# Editing a minibinder against a prolyl-tRNA synthetase associated domain

The surface this binder covers is made mostly of loops, with parts of strands and helices among them. It offers two phenylalanines and a proline for nonpolar packing, backbone groups for hydrogen bonding, and side chains of both charges. It belongs to a bacterial prolyl-tRNA synthetase associated domain-containing protein.

Target sequence: MRDIYEFLEENEVGYERHDHEAVFTVEESKQLSPELEGASTKNLFLRDKKGSRHFLVTVQEDKQIDLKALSGKLDSSRLSFASTERLKTHLGIEPGSVSLLALANDHDKKVEAFIDKDIWQEDAILCHPLVNTSTLVIPRKDMEQFLEKTGHGVKLIEI

The starting minibinder has 79 residues: SIFDRNLEPFQDFLAESAPEVLEKQNKRVFMMAVLEFAYGMNIPKEEFLRVLAEAKRREKNPDLRKMFEAAEKFVDGLQ

Predicted starting complex, target first:
């Protein structure tokens, strides 16, 4: 498992780093993030009914999710949150630190990544660098380059 | 209903995760997974406390019930 900062810098992905106290809730994040410009995001790591497909779905932090509706958008059977073991296996992380940046650990591109179109309307994306004590502000173009370098690419959906 | 929307997916997630967490007795991983679900679904604190209480009430495994109780205390202490 590679250091995420090493990956970003080797691949010329620009970012601004902001350190802060650990954040556990949307409300705590909102108190910290009004000073940062960009889309505040959250990430759901999901699996289909059989557990053969895995998805990382990125949406605006405030968004309320309907997993039944989302399964249709992903052309998937019934969705569930993927277990903590699946998180470790596919993304190399524990719960509490799920972000788009974890895709750097999906070397075999087994995880299907989808981004809500609303996120791609902002000039920058706010995400955690696999810890909840920092926030990175990543320009959209740099996030696009990140996703190219991981091999996942940018796939947009309307959620 | 809002209760059905959150309880059933939460129980599905826990059914897959709990055997590993119980075997390793890793309360921290359990807690962070609980919070990840609540954060991901954007569940208000009071509603999530009700989901936790019902999940605990239905749980037959006493070790897992203790983990739910710890999760309830932690969530109740959040802003």
């Amino acid at each position: 498992m590679r250091d995420i900062y090493e990956f970003l810098e080797e691949n010329e992905v620009g970012y601004e780093r902001h350190d802060h106290e650990a954040v556990f809730t949307v409300e705590e994040s909102k108190q910290l993030s009004p000073e940062l410009e960009g889309a505040s995001t959250k990430n759901l790591f999901l699996r289909d009914k059989k557990g053969s497909r895995h998805f990382l779905v990125t949406v605006q932090e405030d968004k309320q999710i309907d997993l039944k509706a989302l399964s249709g958008k992903l052309d998937s059977s019934r969705l569930s949150f993927a277990s903590t073991e699946r998180l470790k296996t596919h993304l190399g992380i524990e719960p509490g630190s799920v972000s788009l940046l974890a895709l750097a650990n999906d070397h075999d591109k087994k995880v299907e990544a989808f981004i809500d179109k609303d996120i791609w309307q902002e000039d920058a994306i706010l995400c955690h660098p696999l810890v909840n004590t920092s926030t990175l502000v990543i320009p959209r173009k740099d996030m696009e380059q990140f996703l190219e370098k991981t091999g996942h690419g940018v796939k947009l959906i309307e959620i | 209903s809002i209760f059905d929307r959150n309880l059933e997916p939460f129980q599905d997630f826990l059914a897959e995760s709990a055997p590993e967490v119980l075997e390793k007795q890793n309360k921290r991983v359990f807690m962070m997974a609980v919070l990840e679900f609540a954060y991901g679904m954007n569940i208000p604190k009071e509603e999530f406390l009700r989901v936790l209480a019902e999940a605990k009430r239905r749980e037959k495994n006493p070790d897992l019930r203790k983990m739910f109780e710890a999760a309830e205390k932690f969530v109740d202490g959040l802003q």

All structures here are modeled, so every effect on binding is a prediction rather than a measurement.

Binder helix 1 runs along the target from R78 to R86, while helix 2 meets target F24, K42, F81 and P95. Each variant is made from the best design so far, called the parent, and is compared with it.

## G40Y

With G40Y, computed binding goes down sharply. Binder G40, in helix 2, hydrogen bonds through its backbone to target K42, whereas the variant has no reliable modeled placement. Glycine lets a helix approach a surface closely, and a tyrosine ring probably cannot fit here.

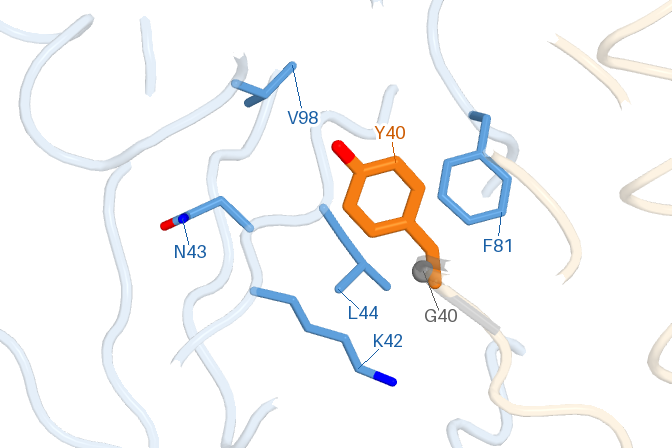
G40Y near target K42, L44 and F81, with the old residue in gray, the new side chain in orange and target residues in blue. Only one of the repeated predictions is pictured each time, with dashes for its possible hydrogen bonds; the discussion ignores those that don't recur across predictions.

## D12Q + G40Y

Pairing D12Q with G40Y also greatly decreases predicted affinity, and the pose is again uncertain. Glutamine lacks the charge behind the salt bridge from binder D12, in helix 1, to target R78. Since G40Y alone causes a large loss, this pair says little about D12Q.

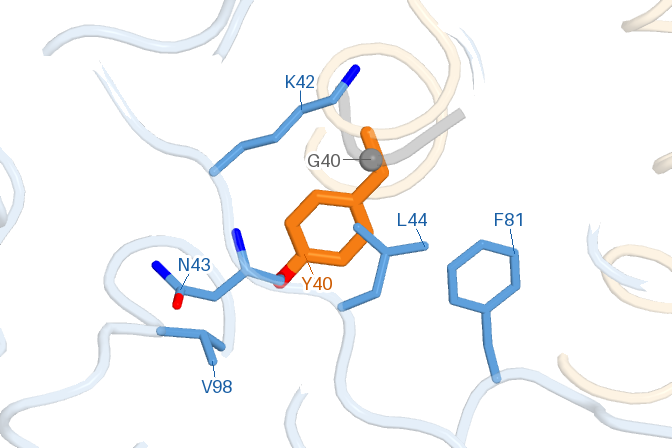
G40Y beside target K42, N43, L44, F81 and V98.

## V21L + E36L

Predicted affinity decreases steeply for V21L + E36L. In the parent, V21 in helix 1 has no lasting target contact, while E36 in helix 2 hydrogen bonds to the backbone of target G96 and rests against V98. A leucine side chain cannot make that bond, but with two edits and no dependable pose, the cause remains open.

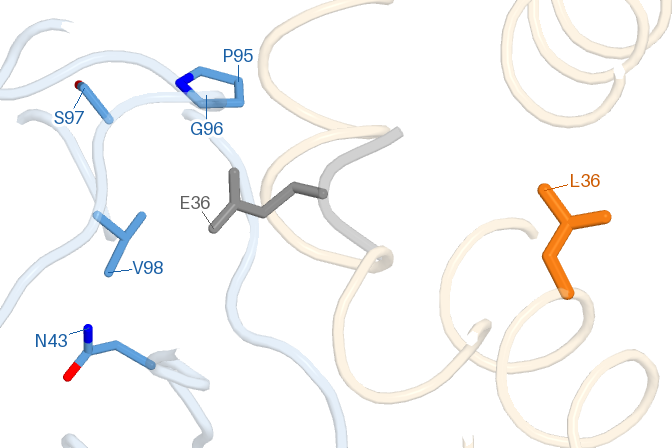
E36L near target P95, G96 and V98, with the variant laid onto the parent's pose.

## D12Q + V21H

D12Q + V21H makes computed binding go down. Binder Q12 only grazes target R78 and S80, giving up the salt bridge, and H21 scarcely reaches target T84 and E85. Binder E16 and E20 also lose hydrogen bonds along target S83 to E85, suggesting that helix 1 sits less snugly.

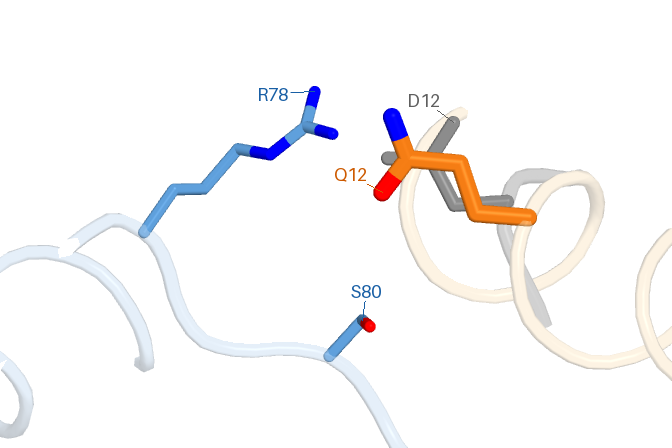
D12Q with target R78 and S80.

## E20D + Y39K

With E20D + Y39K, predicted affinity increases, and this variant becomes the parent. In helix 1, the shorter D20 loses hydrogen bonds to target T84 and E85 while staying near the negative charge of E85. In helix 2, Y39 lies against target T25, V26 and K42 and hydrogen bonds to E61, whereas its replacement only brushes target V26, K42 and H128. Both positions lose contacts, so the contacts do not explain the gain.

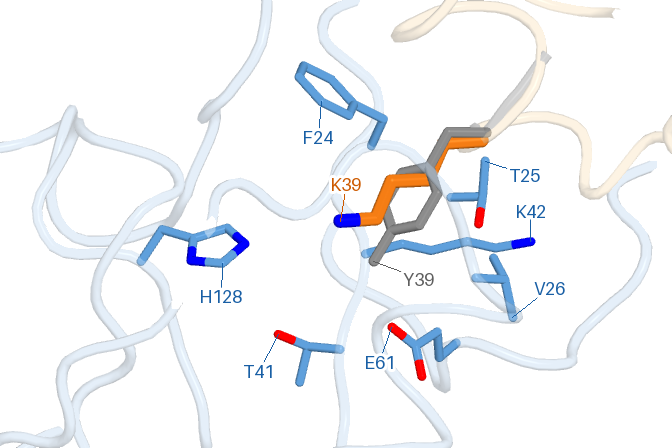
Y39K among target T25, V26, K42, E61 and H128.

## D12S + N42R

Computed binding goes down for D12S + N42R. Binder S12 cannot keep the salt bridge to target R78. In the loop after helix 2, binder N42 hydrogen bonds with target Q64 and the backbone of D62. Arginine trades those bonds for packing and a salt bridge to target E27, but approaches the positive target K30. A new ion pair may not repay what is lost around it.

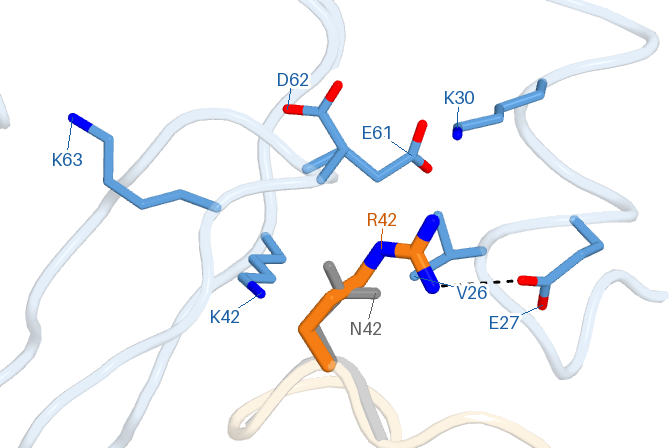
N42R near target V26, E27, K30 and D62.

## K39E + N42E

The acidic pair K39E + N42E decreases predicted affinity. Binder E39 gains packing against target T25 and V26 and a hydrogen bond to the V26 backbone. Binder E42 forms a salt bridge with target K42, but loses the asparagine's hydrogen bonds and lies near the negative target D62. That repulsion, along with packing lost at target F24 and V98, may outweigh the gains.

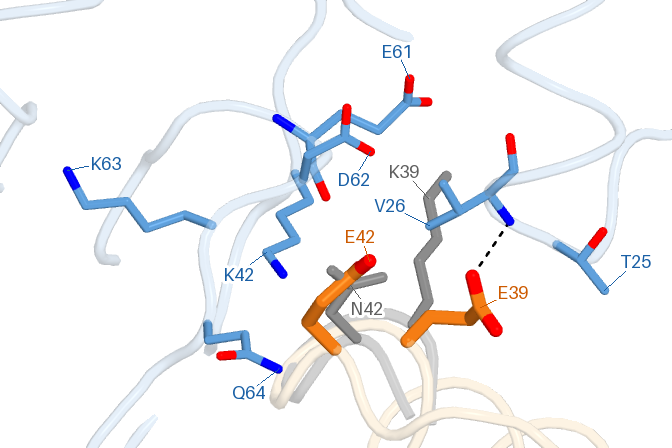
N42E and K39E with target T25, V26, K42, D62 and Q64.

## F37L

F37L alone makes computed binding go down. Both side chains reach from helix 2 to target F81, but leucine lacks the broad aromatic face that probably suits this neighbor. The effect also spreads: binder M41 loses contact with target L67, and binder E16 loses its packing against target R47 and its hydrogen bond to S83.

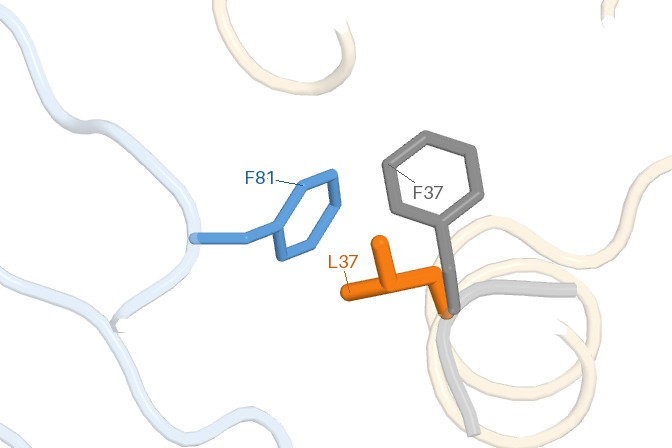
F37L beside target F81.

## M32N + N42K

For M32N + N42K, predicted affinity decreases greatly, and no trustworthy pose emerges. The parent's M32, in helix 2, covers target F24 and P95, a nonpolar patch likely to suit the short, polar asparagine poorly. Lysine also replaces the binder amide that bonds to target D62, so either edit could contribute.

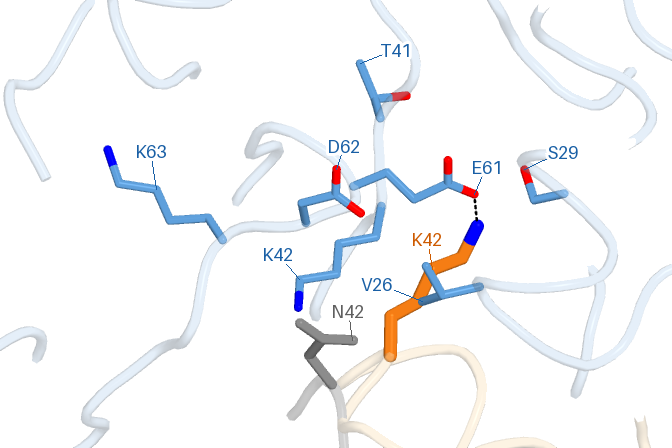
N42K near target V26, K42, E61 and D62.

## K39E + L78R

K39E + L78R leaves computed binding about level, and the parent stays. Binder E39 again hydrogen bonds to the backbone of target V26. Near the binder's C terminus, L78 touches target T25, while the arginine meets target F24 and forms a salt bridge with E28. Tolerance of K39E here points toward N42E as the earlier liability, although L78R could be masking a cost.

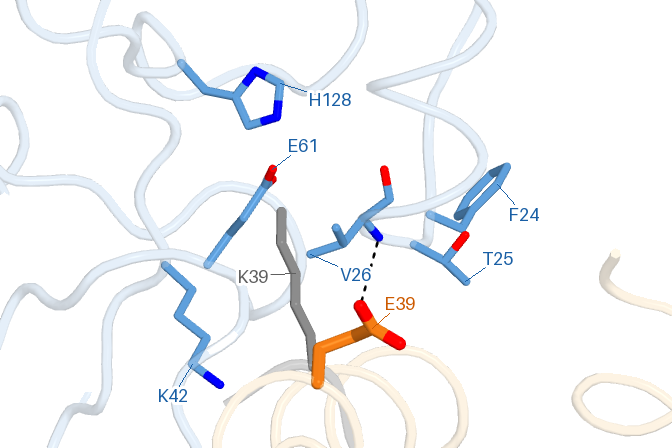
K39E with target F24, T25, V26 and K42.

## F37V + K39N

Predicted affinity decreases with F37V + K39N. Binder V37 still touches target F81, and N39 adds a hydrogen bond to the backbone of target F24. As with F37L, however, binder E16 loses contacts with target R47 and S83. The shared pattern suggests a cost of removing the ring, though this variant does not isolate it.

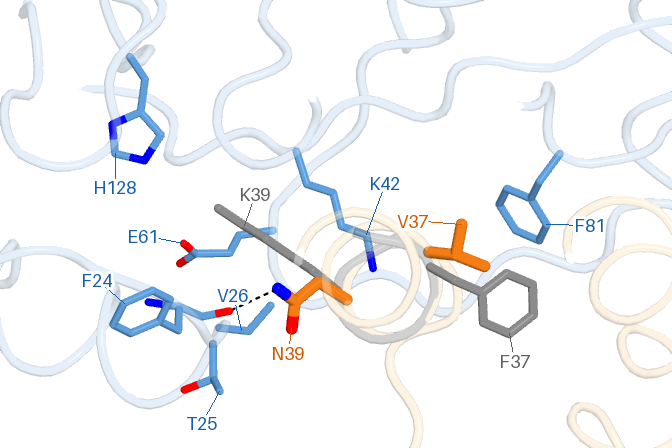
K39N and F37V with target F24, V26, K42 and F81.

## E16D + E36D

Computed binding goes up with E16D + E36D, and both edits are carried forward. In helix 1, D16 keeps the salt bridges to target R47 and R86 and the bond to the S83 backbone, and adds a hydrogen bond to the S83 side chain. Binder D36 keeps its bond to target G96 while its packing shifts from G96 and V98 to P95. Shorter acids have less flexibility to lose on binding, which may help at either position.

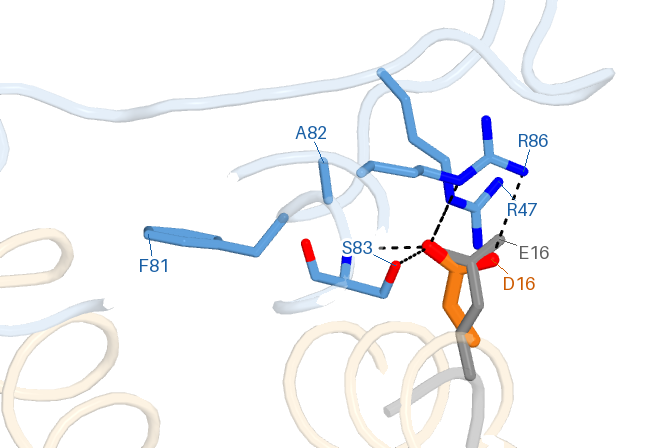
E16D among target R47, S83 and R86.

## D12E + D36M

Predicted affinity is essentially unchanged by D12E + D36M, so neither edit is kept. Binder E12 retains the salt bridge to target R78 and adds one to R47. Binder M36 gives up the hydrogen bond to target G96 and lies against L87 and P95. That bond therefore seems dispensable when other contacts compensate.

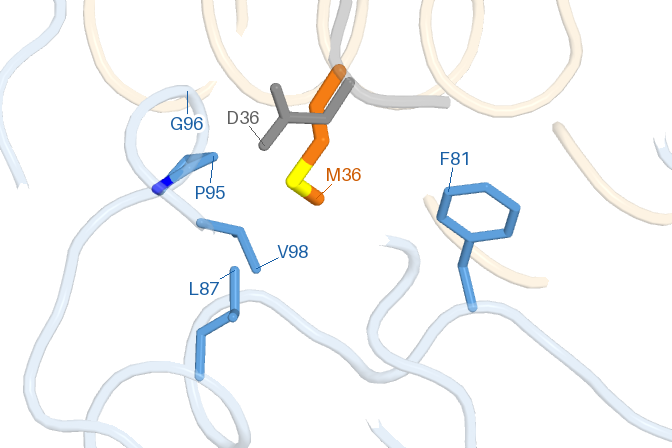
D36M near target L87, P95 and G96.

## K39Y + G40A

With K39Y + G40A, computed binding goes down. The restored tyrosine recovers its broad packing and its hydrogen bond to target E61. Binder A40 keeps the backbone bond to target K42 and now touches L44 and F81. The tyrosine may be unfavorable despite its contacts, or even a methyl group may crowd position 40.

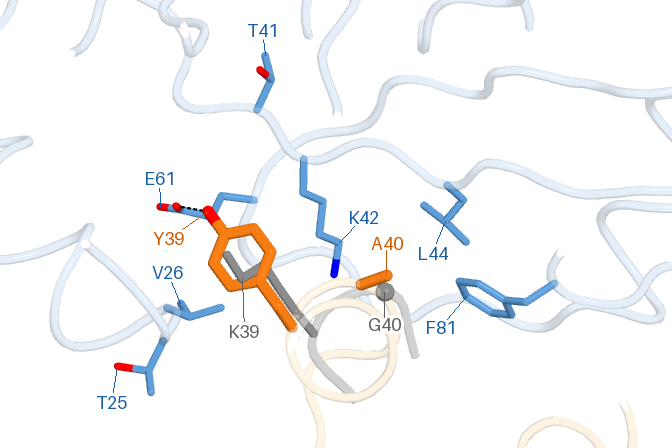
K39Y and G40A with target K42, L44, E61 and F81.

## D20E

The reversal D20E leaves predicted affinity about the same, and the parent keeps D20. Glutamate regains hydrogen bonds to target T84 and the E85 backbone, but remains near the like charge of E85. This hints that Y39K drives the earlier gain from E20D + Y39K, although the parent has since changed.

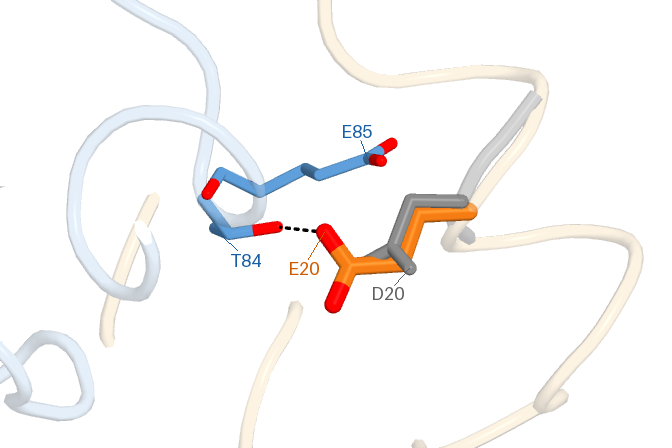
D20E beside target T84 and E85.

## M31S

M31S increases predicted affinity and passes into the parent. Neither residue at this helix 2 position makes a persistent target contact. Elsewhere, binder E8 gains packing against target R78, and binder M41 against target I65. The effect appears indirect, perhaps through how the binder's helices settle together.

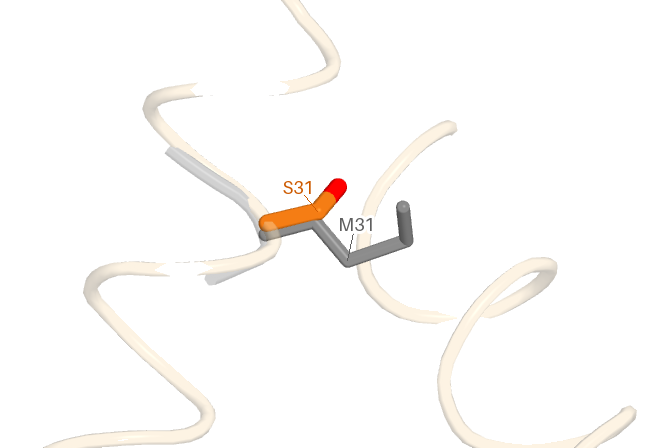
M31S, with no target residue close enough to be drawn.

## P9A + A33S

For P9A + A33S, computed binding goes up, and both edits are kept. Binder P9 rests against target L67, which alanine hardly reaches. In helix 2, S33 touches target P95 just as A33 does. Binder K39 gains a hydrogen bond to the backbone of target F24, while M41 loses contact with target I65. Replacing proline may steady helix 1, but the two edits cannot be separated.

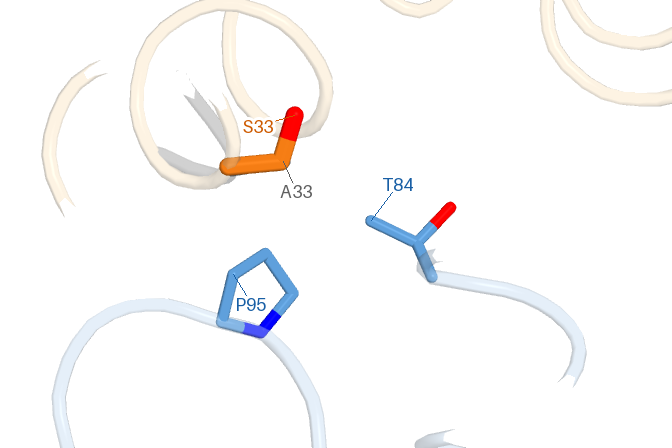
A33S near target T84 and P95.

## P9A + E16D + E20D + M31S + A33S + E36D + Y39K

These edits together give the best design of the series, with a confidently modeled interface and a predicted affinity far above that of the start.

Final sequence: SIFDRNLEAFQDFLADSAPDVLEKQNKRVFSMSVLDFAKGMNIPKEEFLRVLAEAKRREKNPDLRKMFEAAEKFVDGLQ

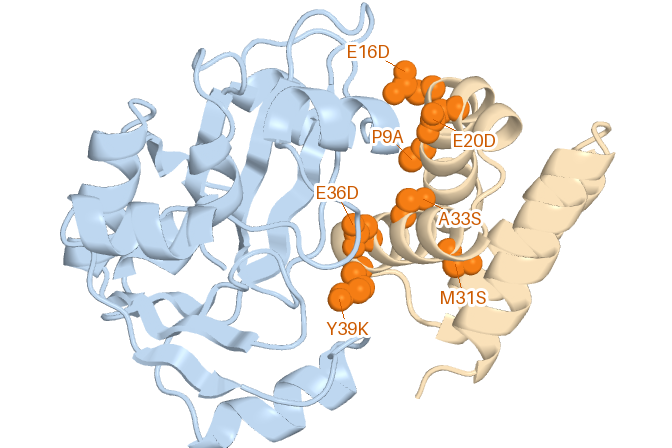
The whole final complex, with the target in pale blue, the binder in pale orange and side chains that differ from the start as orange spheres.

## What this target wants from a binder

The predictions favor a nonpolar center. Binder F13, F37 and M41 gather around target F81, binder V29 and M32 cover target P95, and binder M32, L35, F74 and L78 meet target F24. Of these, only F37 is edited alone, and there the aromatic ring is preferred to leucine.

Along helix 1, they favor acids facing the target's arginines: aspartate or glutamate at binder position 12 for target R78, and aspartate at 16 for target R47, R86 and nearby S83. Binder D16 is favored together with D36, which bonds to target G96, although methionine at 36 is tolerated alongside E12. Small residues also fare well at binder position 31 (serine) and, as a pair, at 9 and 33 (alanine and serine).

Near the end of helix 2, the predictions favor glycine at 40, asparagine at 42 and probably lysine over tyrosine at 39. The clearest things to avoid are bulk at 40 and loss of the ring at 37. Paired edits also caution against a charge at 42, a neutral residue at 12, a short polar one at 32 and replacement of binder V21. Added contacts alone are a poor guide to predicted affinity on this surface.